The target is the A-adding tRNA nucleotidyltransferase from the Terrabacteria group.

Target sequence: MSQTPIVEQVMTRDPMIVAPNDPVRVAVERMRERGCRRLPVVESGKLVGVISDRDLRRATNSPLVLHERWHDEFLLEHIPVRACMSPNPVTVTPHTPIVDAAKLMRDRKFGGLPVVDDDILVGIVTETDLLNFLIHVLEGGS

Starting minibinder sequence: SELERARREYYRRFLRLMRLRKELERAGATDAASLRELRRKRREFLKAFDRYVEKLAESRQAEAAQ

Here is the predicted structure of the unmutated complex.
Amino acid sequence: MSQTPIVEQVMTRDPMIVAPNDPVRVAVERMRERGCRRLPVVESGKLVGVISDRDLRRATNSPLVLHERWHDEFLLEHIPVRACMSPNPVTVTPHTPIVDAAKLMRDRKFGGLPVVDDDILVGIVTETDLLNFLIHVLEGGS
Amino acid sequence: SELERARREYYRRFLRLMRLRKELERAGATDAASLRELRRKRREFLKAFDRYVEKLAESRQAEAAQ
Repeated sequence: MSQTPIVEQVMTRDPMIVAPNDPVRVAVERMRERGCRRLPVVESGKLVGVISDRDLRRATNSPLVLHERWHDEFLLEHIPVRACMSPNPVTVTPHTPIVDAAKLMRDRKFGGLPVVDDDILVGIVTETDLLNFLIHVLEGGS
Repeated sequence: SELERARREYYRRFLRLMRLRKELERAGATDAASLRELRRKRREFLKAFDRYVEKLAESRQAEAAQ
């Protein structure tokens, strides 16, 4: 290895996103489409939060609630993403070494981190991105 | 907690609304008094639901501040 790999080299550049005023149905659908468990929440190009599948389950389920189809549909349409999201998300930059991103994911138990340049979302780096890089290196890539 | 109270309150109002709607459907009731009562219960439900959404957002912000 001649250089320390950085986030920009391994990150996903076109992450699926949601807006803070979107109903949570949009987040559910987009997580399903992309096969992901976290989405950046973006307003006017700027990252304002992260919403996870756990956040969605918390908002739409209760141990005391008897599920009816109409009630479930009502929740999906009338709870906004901003009510469920984690504001002030932990982020990295495109130039962050991947070892630092990996440690942050490990220590905070995050499966992925938004990548920002001056508050503008430019990508997401995930455990899968890091594993794909590791596989590439181990198979003789550089 | 305030979040759990709000959740229970909106769901209680939801169940009351659904019960009334089913009763009126079964009876074929379309008179003005029945419709007025249905609108009243719907308003009560929606108010309670709005309070729940407020508490949900407050609870999430409090968690994030930890």

All structures and binding outcomes described here are computed predictions, not measurements.

The first trial is Y10L, and predicted binding suffers greatly relative to the starting design, our initial baseline. Tyr10, on the binder's first helix, lies against the target's His71 and hydrogen-bonds to it. Leucine has no polar group to make that bond, which may be why the variant cannot be placed reliably on the target.

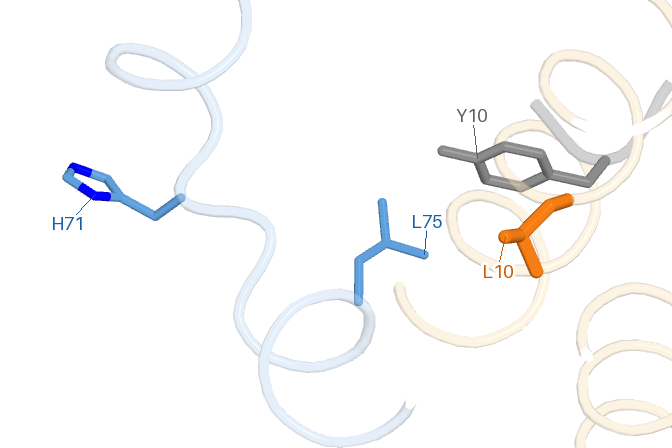
Y10L beside target His71 and Leu75, with the old side chain gray, the new one orange and target residues blue. Each close-up shows one of several predicted models, with close polar atoms joined by dashes; the discussion ignores those that don't recur across predictions.

If L46F is tested, it should come out about level with the baseline. Leucine and phenylalanine both rest against the target's Phe74 from this spot on the second helix, so the ring seems to add little. Leu46 stays.

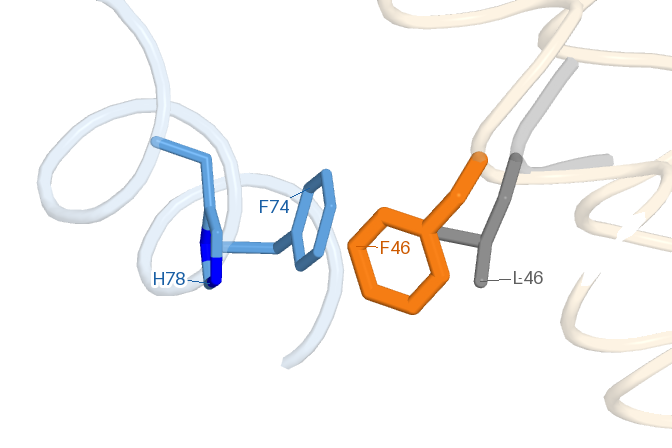
L46F beside target Phe74 and His78.

Judged against the baseline, R7D weakens predicted binding. Arg7, on the first helix, lies against the target's Ser62, whereas the aspartate variant has no dependable pose. The edit both shortens the side chain and reverses its charge, and either could be responsible.

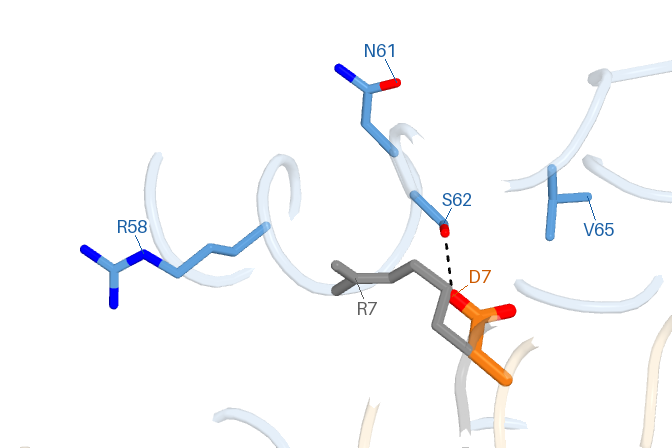
R7D with target Arg58, Asn61, Ser62 and Val65.

R60K leaves the design a stronger predicted binder and becomes the baseline. On the second helix, lysine keeps arginine's salt bridge to target Asp55, hydrogen bond to Ser86 and packing against Cys84, and remains near the like-charged Arg58. It gives up backbone hydrogen bonds to Cys84 and Met85, along with some packing. Meanwhile, binder Arg7 gains a bond to the backbone of target Asn61, and binder Tyr10 reaches target Leu75. The slimmer cation may let the whole binder seat better.

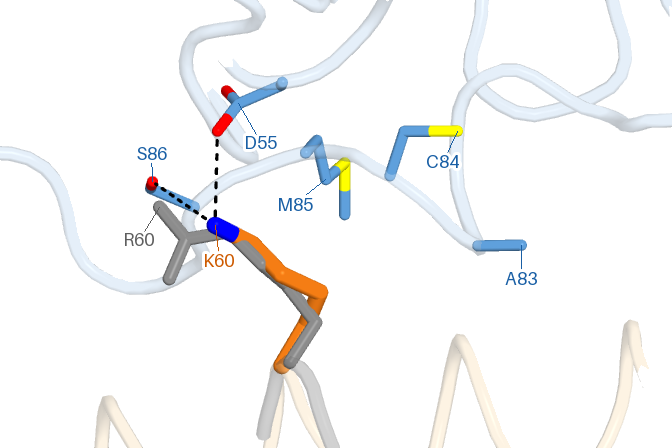
R60K with target Asp55, Cys84, Met85 and Ser86.

With F45I, the modelled interaction is undermined. Phe45, on the second helix, meets the target's aromatic Trp70 and Phe74, while the shorter, branched isoleucine makes no lasting contact. The first helix's contacts also rearrange, suggesting that this ring helps position more than its own helix.

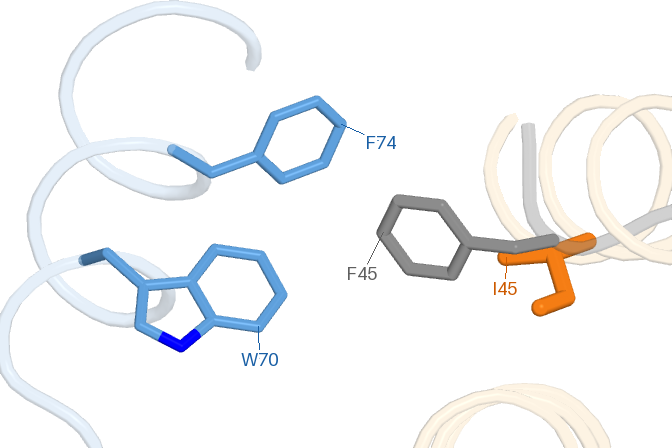
F45I beside target Trp70 and Phe74.

For R7S+Y52W, predicted binding suffers. Arg7 hydrogen-bonds to the target backbone at Arg58 and Asn61, but serine only grazes Ser62 and Val65. On the second helix, tryptophan trades Tyr52's bond to the backbone of target Ala59 for packing against Leu75 and Ile79. Both edits remove backbone hydrogen bonds, so neither can be blamed alone.

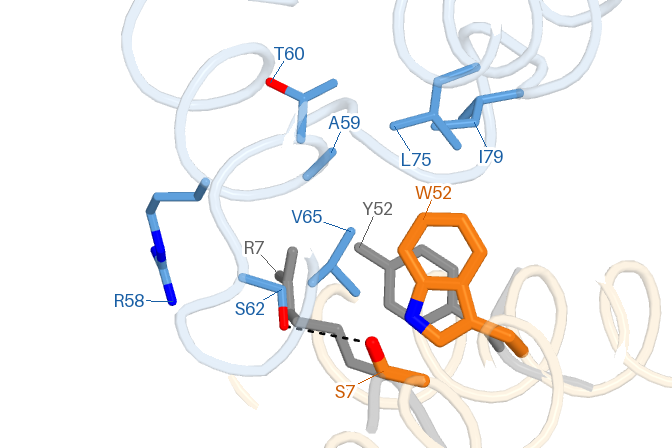
R7S+Y52W with target Arg58, Ala59, Ser62, Val65, Leu75 and Ile79.

Y10E should come out ahead of the baseline if tested, and it is carried forward with R60K. Glutamate keeps the hydrogen bond and packing with target His71, although tyrosine's contact with Leu75 is lost. A carboxylate is a good partner for a histidine NH, so the polar interaction probably matters more here than the ring.

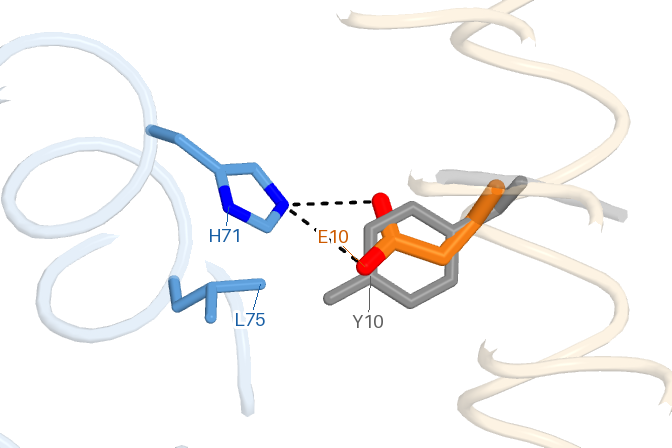
Y10E beside target His71 and Leu75.

Against this new baseline, R7T+R21E greatly diminishes predicted binding. Arg7 bonds to the backbone of target Thr60 in the baseline, while Arg21, further along the first helix, has no stable target contact. The variant finds no reliable placement. Losing Arg7 is the likelier cause, though the trial does not separate the edits.

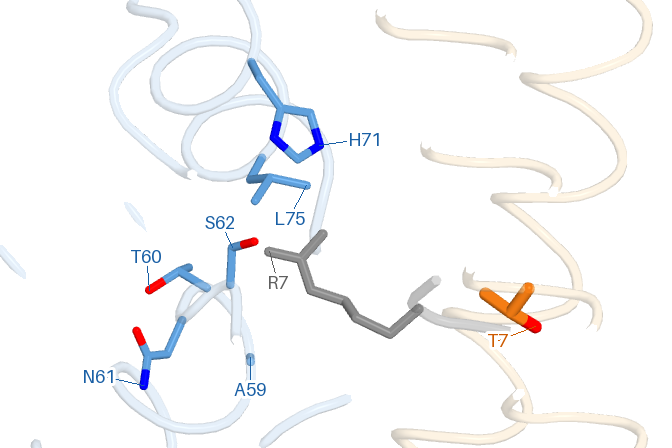
R7T, with the variant laid onto the earlier design's pose, near target Ala59, Thr60, Asn61 and Ser62.

R7A leaves the design a far weaker predicted binder. Alanine's methyl group cannot replace the hydrogen bond to the backbone of target Thr60, and no convincing pose emerges. Because this edit comes alone and adds no negative charge, it points to a need for arginine's own reach and hydrogen-bond donors.

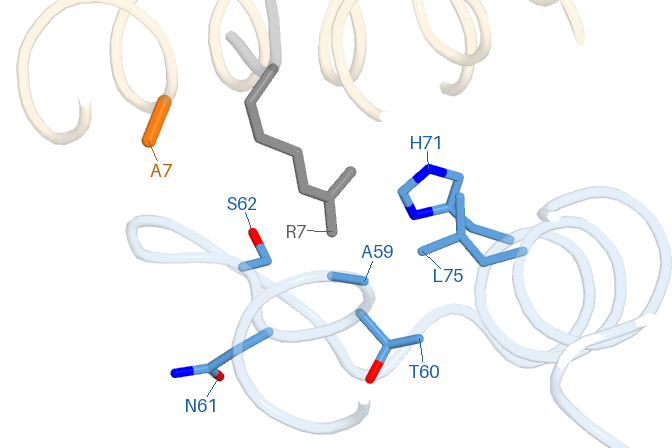
R7A, with the variant laid onto the earlier design's pose, near target Ala59, Thr60, Asn61 and Ser62.

Owing to Y52W+E63Y, the computed interaction is severely undermined. Position 52 loses its bond to the backbone of target Ala59, and the tryptophan lies against Pro63 and Leu64 in a shifted pose. Near the end of the second helix, Glu63's salt bridge to target Arg58 gives way to a tyrosine with no steady partner. Binder Glu10 also loses its bond to target His71. Either edit could drive the displacement.

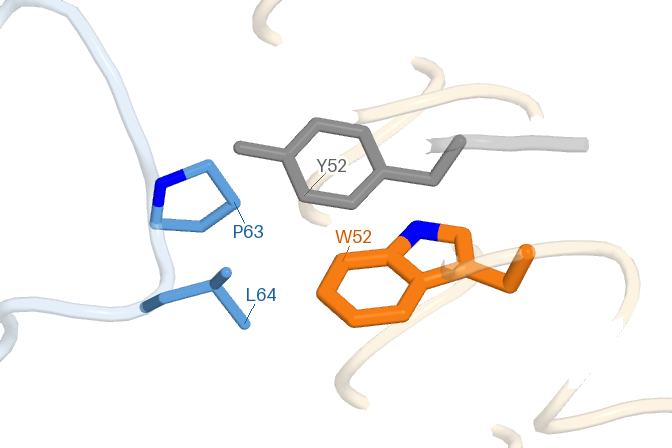
Y52W, with the old binder laid onto the new pose, beside target Pro63 and Leu64.

As for K22Q, predicted binding is essentially unaffected. Neither lysine nor glutamine at this first-helix position makes persistent contact with the target, so removing the charge presumably changes little at the interface. The baseline keeps Lys22.

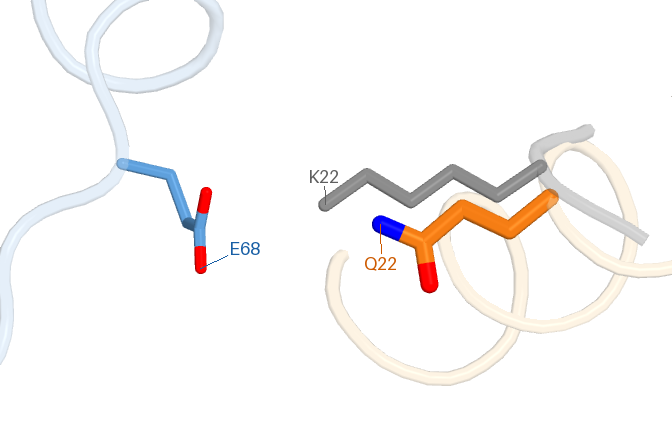
K22Q with target Glu68.

If Y52F+L56T is tested, it should fall far behind the baseline. Phenylalanine lacks the hydroxyl that lets Tyr52 bond to the backbone of target Ala59. One helical turn along, Leu56 covers target Ala59 and Ala83, a nonpolar patch that the smaller, polar threonine probably suits less well. The variant has no trustworthy pose, and each edit's share is unknown.

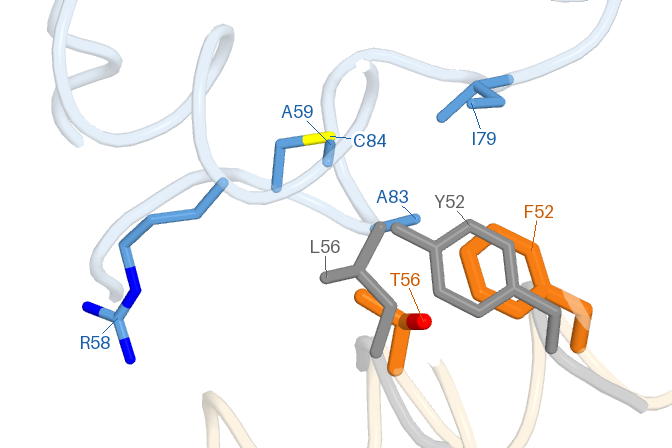
Y52F+L56T with target Arg58, Ala59, Ile79, Ala83 and Cys84.

Compared with the baseline, E10D sharply reduces predicted binding. Glu10 touches and hydrogen-bonds to target His71, whereas the aspartate variant cannot be docked with confidence. Aspartate has the same charge but is a methylene shorter. Taken with tyrosine and leucine, this suggests that position 10 needs both a hydrogen-bonding group and the length to deliver it.

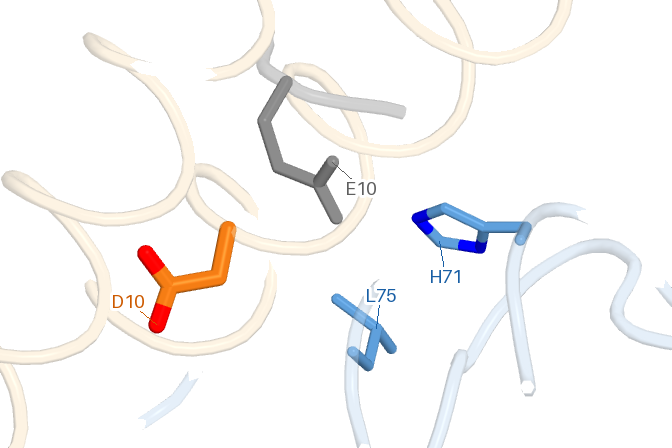
E10D, with the variant laid onto the earlier design's pose, beside target His71 and Leu75.

F45M makes for a much weaker predicted binder. Methionine still touches target Phe74, as phenylalanine does, so the local contact does not explain the drop. Elsewhere, binder Glu10 loses its bond to target His71, binder Tyr11 leaves the same histidine, and binder Phe14 leaves target Trp70. A flexible chain may hold the binder's orientation less well than a rigid ring.

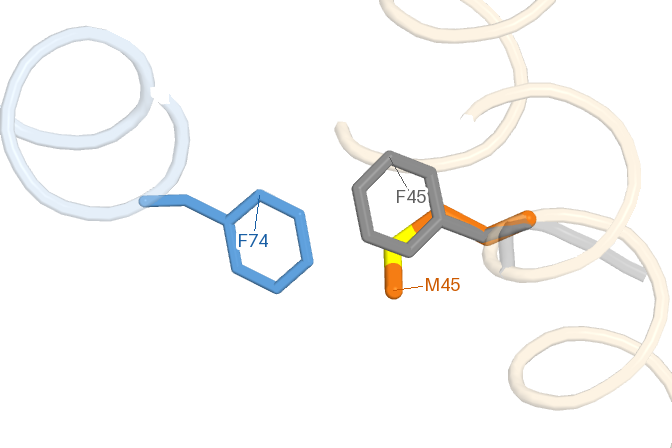
F45M beside target Phe74.

With M18G+L35Q, the modelled interaction is reinforced, and both edits join the baseline. Glycine removes Met18's packing against target Trp70 from the first helix, while position 35, on the second, has no stable target contact before or after. These contacts do not account for the gain, and neither edit can take the credit alone.

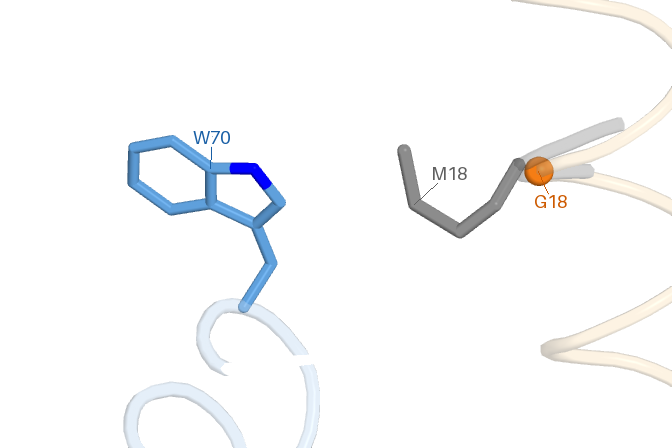
M18G beside target Trp70.

In the case of R7M+A64S, predicted binding suffers heavily. Baseline Arg7 bonds to the target backbone at Arg58, Ala59 and Thr60. Methionine is long but has no side-chain donors, and it makes no lasting contact; binder Glu10 also loses its bond to target His71. At the end of the second helix, serine keeps Ala64's contact with target Pro87, so suspicion falls mainly on R7M.

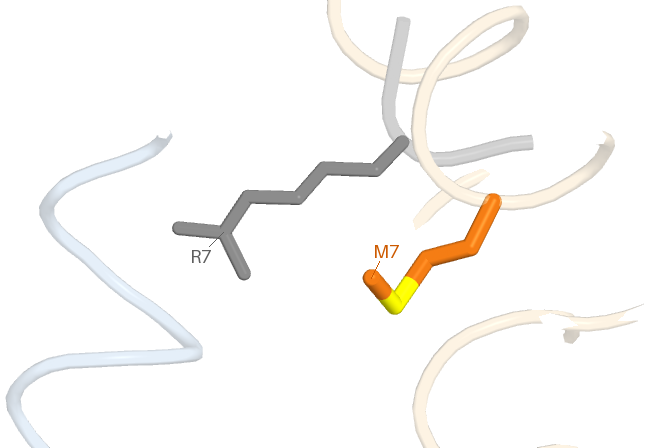
R7M, with the old binder laid onto the new pose and no target residue close enough to draw.

Were F45L tested, it should come out far behind the baseline. Leucine loses phenylalanine's contact with target Phe74, and the pose shifts, breaking the Glu10 hydrogen bond and Tyr11 packing with target His71. Since isoleucine and methionine also fall short, hydrophobicity alone appears insufficient at position 45.

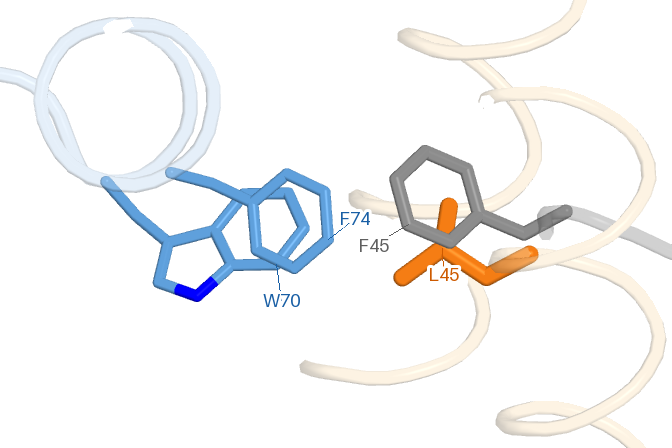
F45L beside target Trp70 and Phe74.

The best design overall carries Y10E+M18G+L35Q+R60K. It is predicted to bind far better than the start, with a confidently modelled interface.

Final sequence: SELERARREEYRRFLRLGRLRKELERAGATDAASQRELRRKRREFLKAFDRYVEKLAESKQAEAAQ

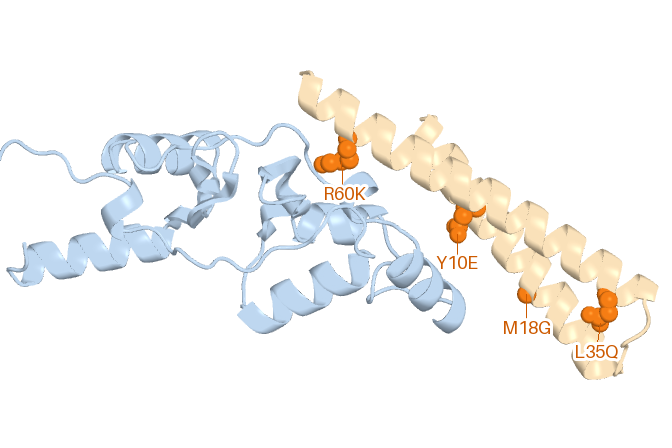
The final complex, with the target pale blue, the binder pale orange and side chains that differ from the start as orange spheres.

The predictions favor a binder that combines well-placed polar groups with aromatic packing. On the first helix, they favor arginine at position 7, donating hydrogen bonds to the target backbone from Arg58 to Thr60, and glutamate at position 10, long enough to reach target His71. Binder Tyr11 and Phe14 pack around that histidine, though neither is varied here.

On the second helix, they favor phenylalanine at position 45 against target Phe74, while position 46 accepts leucine or phenylalanine. Binder Phe49, also unvaried, extends the packing to target Leu75, His78 and Ile79. Lysine is preferred to arginine at position 60, opposite target Asp55. Tyr52's hydroxyl, Leu56's nonpolar bulk and Glu63's negative charge all look worth keeping, although the evidence comes from paired edits. Gly18 and Gln35 are favored together, for reasons that remain unclear.

The predictions argue against replacing Arg7, putting a short or nonpolar side chain at position 10, or exchanging the Phe45 ring for an aliphatic chain, even when the substitution looks conservative.